Mutating a minibinder against engulfment and cell motility protein 2-like

The target was engulfment and cell motility protein 2-like, from Euteleostomi, possibly a single domain of it.

Target sequence: MPPPPPPPDIVKVAVEWPGANAQLLEFDQKRPLVSIIKEVCDGWSLPNPEYYTLRYADGAQLYITEQTRGDIKNGTILQLAVSPVGLG

Starting binder: SNMSRAEVRKESKKLMKEAIKMYLKAGVVDEKVAKVLQRALEDPLFGKGVDKNEKMIRKALAQKSFNKILMQLFSILLPIAAEIKKANQ

Backbone model:
């Protein structure tokens, strides 16, 4: 059987914040995470993107890192969260 | 409609106290962050930030646009909380 094709570089995700309308955006695996976080913040007029990070919205709520971002697929639901390191 | 500045500040604080509980339950802030945010609500800079955004906040309160009002208030509050935490280190 031929190997499966490589996963796409760009996936469509939803990003949530409690009480806000979710944002639908393209998550480009080639873009720096900080750039994607800034795009999310801009969509909700949140200054200071350095205070935030992304996490999965599921029960495990794992943080998205440069090492784990490749696992994100079309339809993944992410959550913007205050970075535990930023306010520490 | 005809809320005083003091009433706008009071309503903004009330809404944000409730929102912080929701944020904690949802996991977008942890318990340590939530405590600092609660302290930031009592900081005079929060009230000053509400005053600086008074036109938008009054409009959002009158229209009951809670999505927009909560995001605006949180954007004012979080930098204050960050400064409080930095000052305590």
């Amino acid at each position: 059987m031929p190997p499966p094709p490589p996963p796409p570089d760009i996936v469509k995700v939803a990003v949530e914040w409690p009480g806000a309308n979710a944002q639908l955006l393209e998550f480009d695996q080639k873009r720096p995470l900080v750039s994607i976080i800034k795009e999310v913040c801009d969509g909700w007029s949140l200054p200071n993107p350095e205070y935030y990070t992304l996490r999965y919205a599921d029960g495990a709520q794992l943080y998205i890192t440069e090492q784990t971002r490749g696992d994100i697929k079309n339809g993944t639901i992410l959550q913007l969260a205050v970075s535990p390191v930023g306010l520490g | 409609s005809n809320m005083s500045r003091a009433e706008v500040r009071k309503e903004s604080k009330k809404l944000m106290k409730e929102a912080i509980k929701m944020y904690l339950k949802a996991g977008v802030v942890d318990e340590k962050v939530a405590k600092v945010l609660q302290r930031a609500l009592e900081d005079p800079l929060f009230g000053k930030g509400v005053d600086k955004n008074e036109k938008m906040i009054r409009k959002a309160l009158a229209q009951k646009s809670f999505n927009k009002i909560l995001m605006q208030l949180f954007s004012i509050l979080l930098p204050i909380a960050a400064e409080i935490k930095k000052a305590n280190q």

All structures and outcomes here were computed, and none has been tested at the bench.

The first variant changed the binder's A to G at position 26 and A to V at position 82, and in the model it seemed to bind about as well as the start. In helix 1, G26 lost alanine's packing against target P18 but kept the backbone hydrogen bond to Q79, which needs no side chain. In helix 4, the valine still touched target Y51 and also reached L87. Either both changes mattered little or they offset each other.

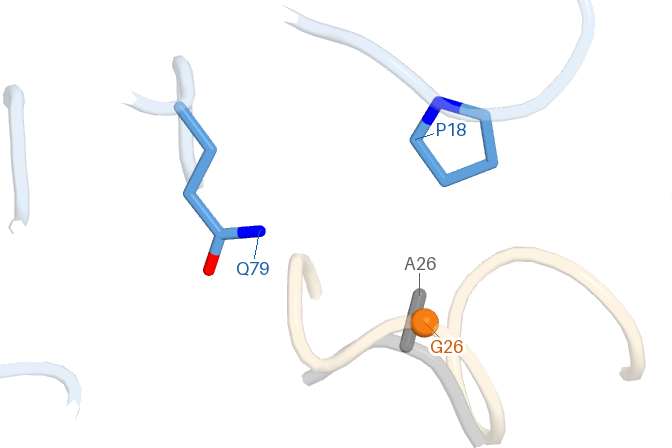
A to G at binder position 26 with target P18 and Q79, the old side chain in gray, the new in orange and the target's residues in blue. Dashes in these pictures mark polar contacts in a single prediction; a bond that most other predictions lack is treated as absent in the text.

K to R at position 32, in helix 2, gave a binder predicted to be on par with the start. The lysine had no steady contact, whereas the arginine lay against target G88 and hydrogen-bonded to its backbone. A bond to the exposed end of a chain may be worth little alone.

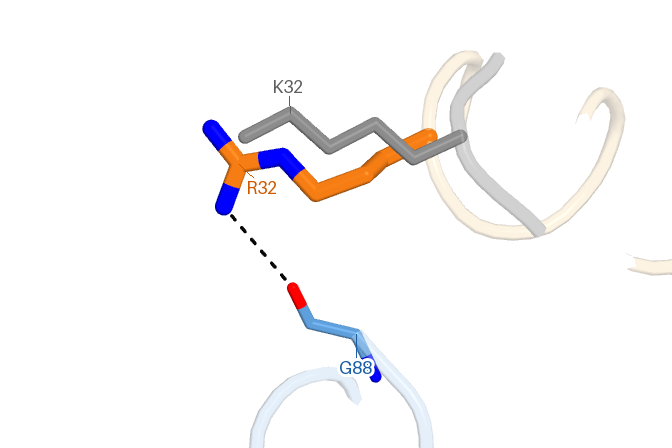
K to R at binder position 32, with target G88.

F to E at position 74 was predicted to lower affinity sharply. From helix 4, the phenylalanine had packed against target W17, Y52 and V82, and with glutamate the binder could not be placed reliably. Burying a charge among these nonpolar side chains would probably be costly.

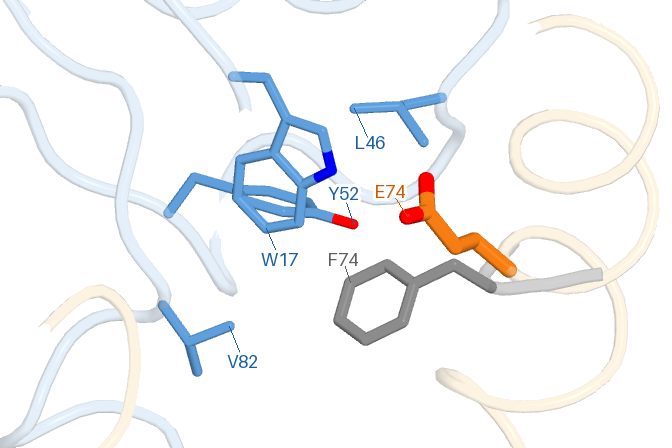
F to E at binder position 74, laid onto the earlier design's pose, with target W17, L46, Y52 and V82.

With Y to L at position 23 and L to W at position 78, the modelled hold on the target was far looser. Binder Y23, in helix 1, had rested on target W17 and P18, and L78, in helix 4, on Y51, Y52, V82 and L87. No convincing complex remained. Losing an aromatic face at one site or overfilling the other could each account for that.

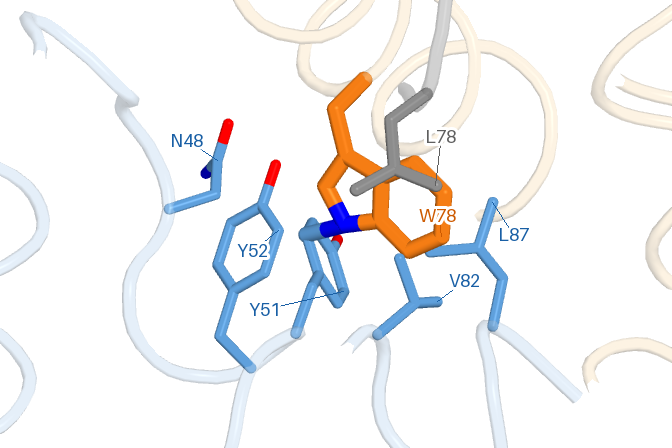
L to W at binder position 78, with target N48, Y51, Y52, V82 and L87.

The variant with K to P at position 85, modelled with the target, seemed no different as a binder. The lysine, late in helix 4, had packed on target L87 and G88 and hydrogen-bonded to their backbone, while the proline made no lasting contact. Those interactions were apparently dispensable, and the starting sequence remained the best design so far.

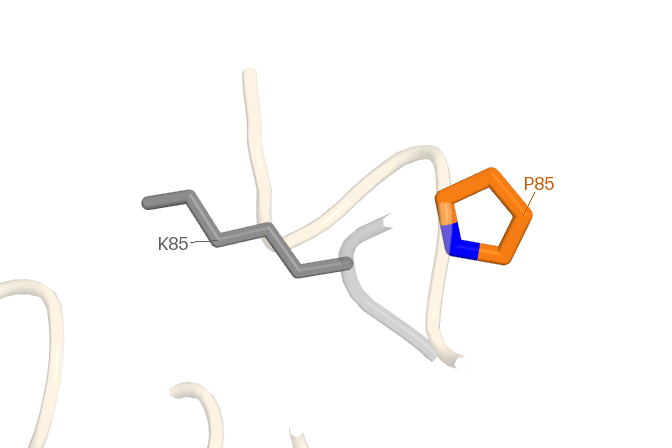
K to P at binder position 85, with the old binder laid onto the new pose and no target residue near enough to draw.

N to S at position 67 with F to Y at position 74 gave a binder predicted to be looser. Binder residue 67, in helix 4, shifted its contact from target G19 to A20. The tyrosine kept target W17, gained L46 and hydrogen-bonded to Y52, but both it and binder L78 lost touch with target V82. The hydroxyl may have disturbed the nonpolar packing, though the serine could share the blame.

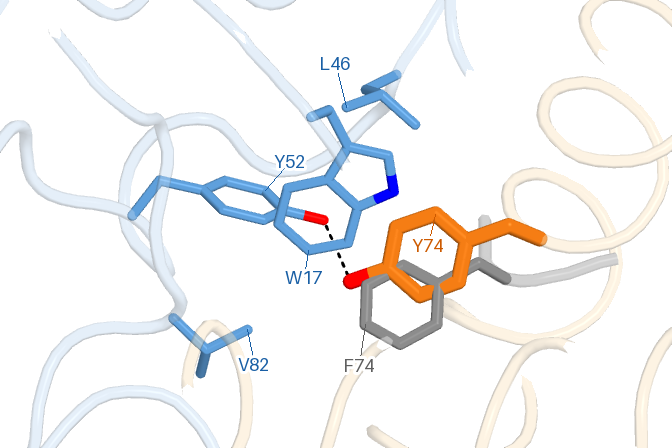
F to Y at binder position 74, with target W17, L46, Y52 and V82.

The next variant combined V to M at position 28, N to V at position 67 and L to W at position 78, and its computed affinity fell steeply. No reliable binding mode emerged. Binder V28, in the loop after helix 1, had packed against target W17, P18, Q79 and A81 and paired its backbone with V82, a snug setting that might not take a longer side chain. Tryptophan at 78 was again a suspect, but none of the three mutations was isolated.

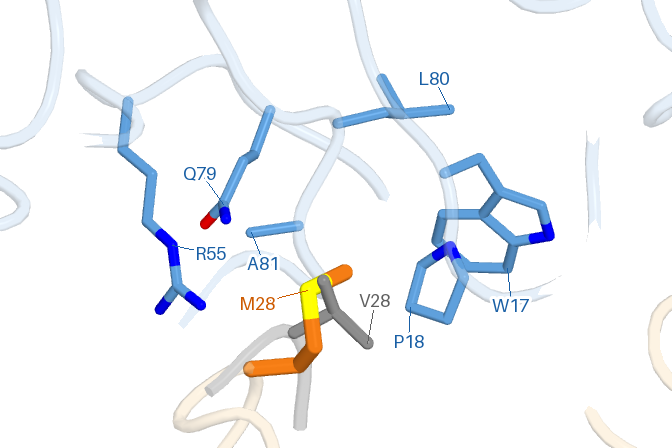
V to M at binder position 28, with target W17, P18, R55, Q79, L80 and A81.

Judged against the start, a variant with Y to L at position 23, A to V at position 26 and N to Y at position 67 had a much looser predicted grip. Y67 spread across target W17, G19, A20 and W44, but L23 kept only P18, and V26 merely grazed R55 and Q79. Binder G27 also lost its backbone hydrogen bond to target R55. The new packing apparently could not make up for a loosened helix 1 and loop.

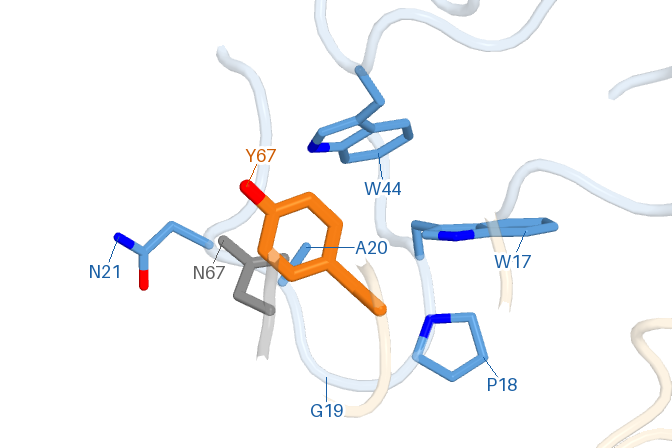
N to Y at binder position 67, with target W17, P18, G19, A20, N21 and W44.

Y to M at position 23, by itself, appeared in the model to make a far weaker binder. Where tyrosine had lain against target W17 and P18, methionine left no trustworthy docking. It is hydrophobic too, so the site probably wants a flat ring, a good partner for both tryptophan and proline.

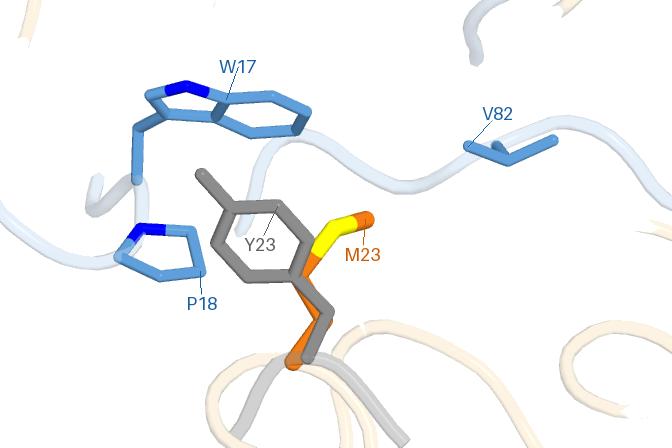
Y to M at binder position 23, with target W17, P18 and V82.

Y to E at position 23 with F to S at position 74 was predicted to bind far more loosely than the start. Both rings had packed on target W17, and with polar side chains in their place the complex was no longer well defined. This fitted the earlier single mutations at both positions.

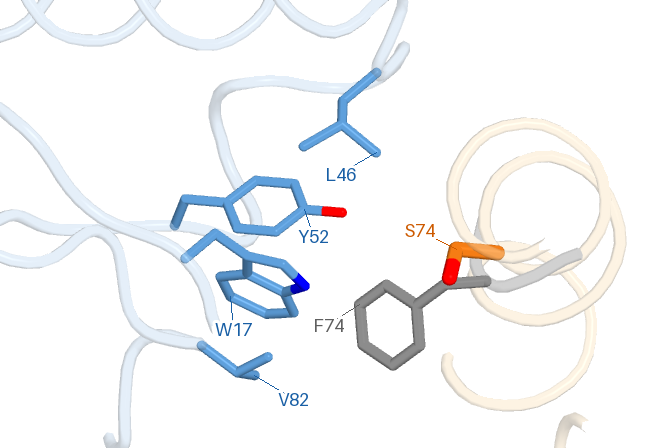
F to S at binder position 74, laid onto the earlier design's pose, with target W17, L46, Y52 and V82.

L to S at position 78 cut the computed affinity heavily, and again the binder found no dependable placement. The leucine had filled the space among target Y51, Y52, V82 and L87. A small polar side chain presumably left that hydrophobic surface uncovered.

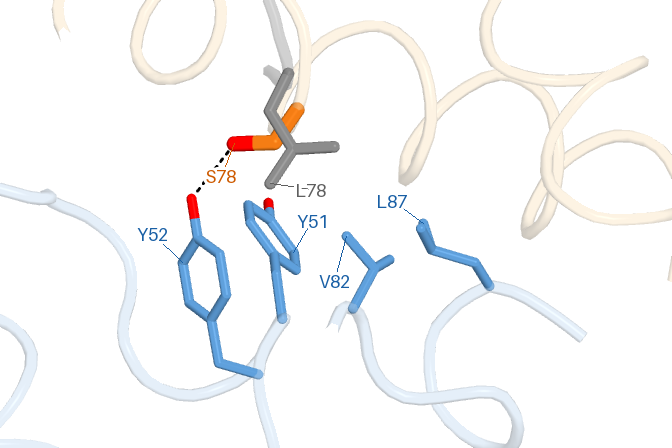
L to S at binder position 78, with target Y51, Y52, V82 and L87.

With V to Q at position 33 and A to V at position 82, the predicted hold was firmer, and this became the best design so far. From helix 2, glutamine kept the packing on target V82 and L87 and added hydrogen bonds to the backbone of V82 and S83. Target L87 left binder L78 and settled against binder V36, L37 and A81, while the new valine touched Y51 as alanine had. Glutamine, pairing a nonpolar stem with an amide tip, seemed the likelier cause, but it was not tested alone.

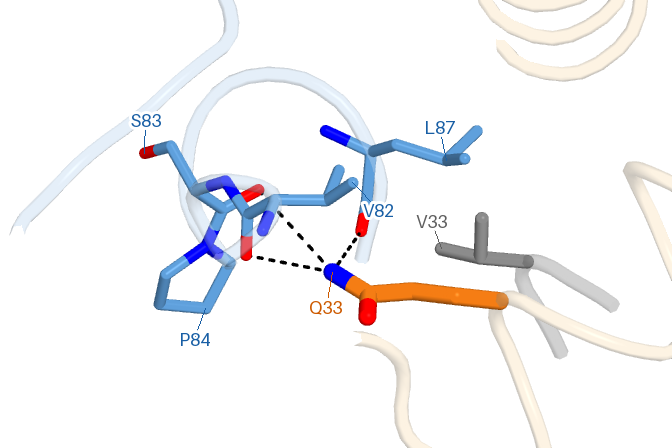
V to Q at binder position 33, with target V82, S83, P84 and L87.

On that background, L to Y at position 77 seemed to give a stronger binder in the model, and it too was carried forward. Neither side chain at this helix 4 position touched the target steadily. Elsewhere, binder Y23 gained a hydrogen bond to target W17 and binder Q72 bonded to the backbone of W44 and S45, while some packing was lost, including binder F74 on target Y52. The tyrosine may have adjusted how the helices sat, but the contacts did not establish why it helped.

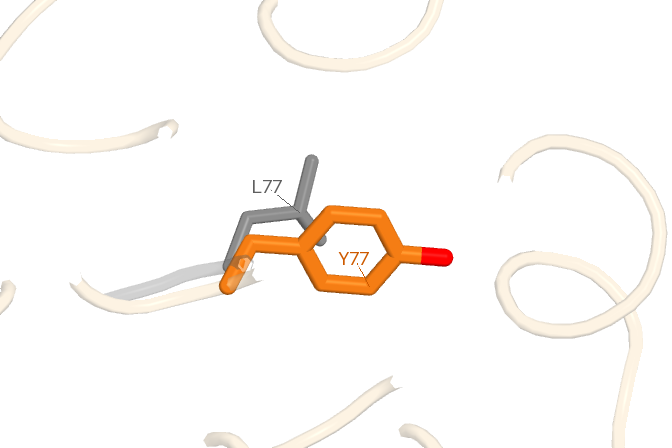
L to Y at binder position 77, with no target residue near enough to draw.

G to N at position 27 with F to Y at position 74 was predicted to be far looser than the best design so far. In the binder's loop, N27 kept the backbone bond to target R55 and added a hydrogen bond to Q61. Y74 packed on target W17 and V82 as phenylalanine had, although binder Q33 came away from V82. These contacts hardly explained so large a drop. The loop may need glycine's flexibility, or the hydroxyl may suit position 74 poorly.

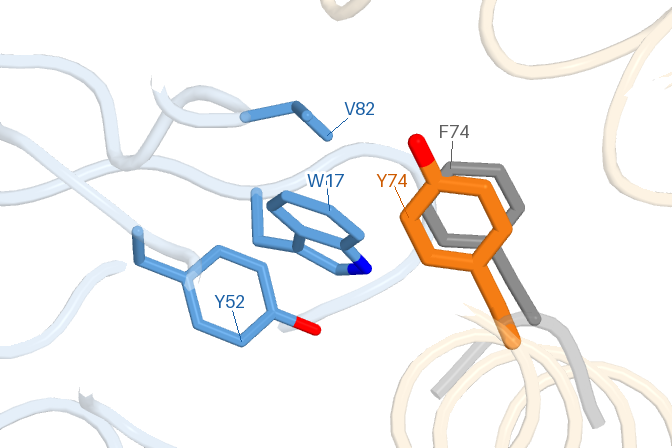
F to Y at binder position 74, with target W17, Y52 and V82.

S to T at position 12, K to R at position 32 and V back to A at position 82 together raised the predicted affinity, and all were kept. Residue 12, in helix 1, stayed clear of the target, and A82 still touched target Y51. R32 hydrogen-bonded to the backbone of target P84 and G88, where lysine had only brushed G88. Binder S75 gained packing on target L46 and hydrogen bonds to N48 and Y52, while binder Q33 and Q72 lost theirs to target V82 and S45 respectively. Arginine alone had made no difference earlier, so no one mutation could be credited.

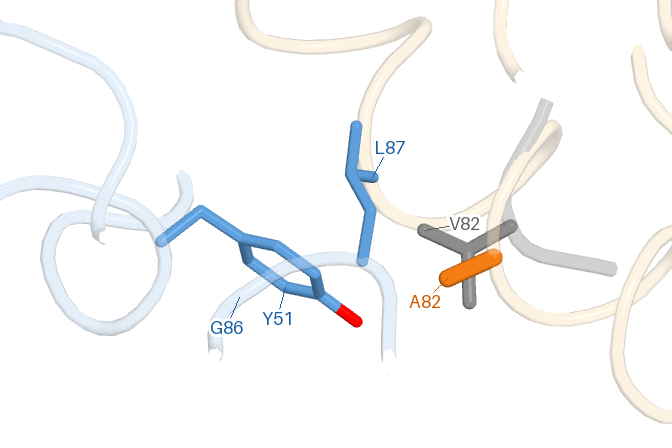
V to A at binder position 82, with target Y51, G86 and L87.

With L to G at position 78, the modelled hold was looser than that of the best design so far. Leucine had packed on target Y51, Y52 and V82, whereas glycine only skimmed Y51 and L87, and binder A82 lost Y51 too. An unfilled hydrophobic space was the likely cause, perhaps along with a less stable helix.

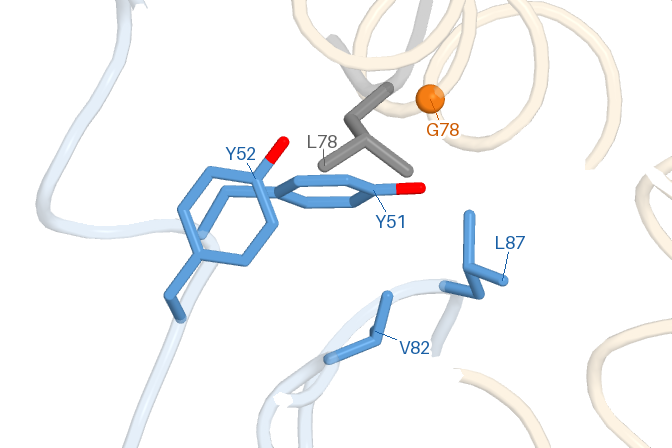
L to G at binder position 78, with target Y51, Y52, V82 and L87.

The best design overall therefore differed from the start by S to T at position 12, K to R at position 32, V to Q at position 33 and L to Y at position 77. It was predicted to bind far better, with a confidently modelled interface.

Final binder: SNMSRAEVRKETKKLMKEAIKMYLKAGVVDERQAKVLQRALEDPLFGKGVDKNEKMIRKALAQKSFNKILMQLFSIYLPIAAEIKKANQ

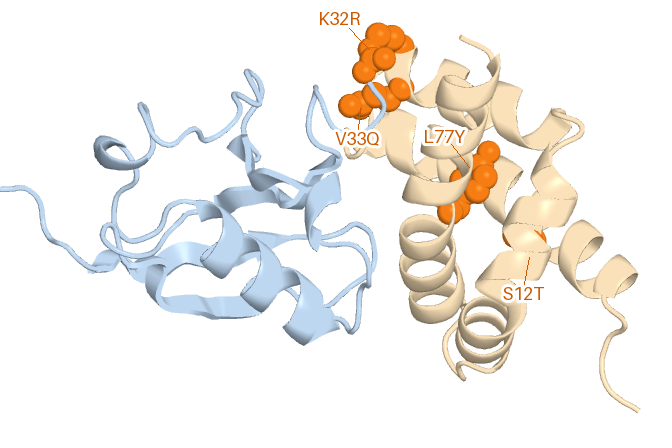
The whole final complex, with the target in pale blue, the binder in pale orange and side chains that differ from the start as orange spheres.

For this target, the predictions favor a hydrophobic core of binder Y23 on target W17 and P18, F74 on W17 and V82, and L78 on Y51, Y52 and V82. That suggests an aromatic ring at 23, a ring without a hydroxyl at 74 and a medium aliphatic side chain at 78. The best design also kept binder M71 against target W17, W44 and L46, and G27 and V28 bonded through their backbones to target R55 and V82. At the rim, the predictions favor long polar side chains that reach the target's backbone, as binder Q33 and R32 did, though both were adopted alongside other mutations. They also favor tyrosine at 77, away from the contact surface, while positions 82 and 85 looked tolerant. They argue against losing the ring at 23, putting polar groups at 74 or shrinking 78, and, less certainly, against tryptophan at 78 or more bulk at 27 and 28.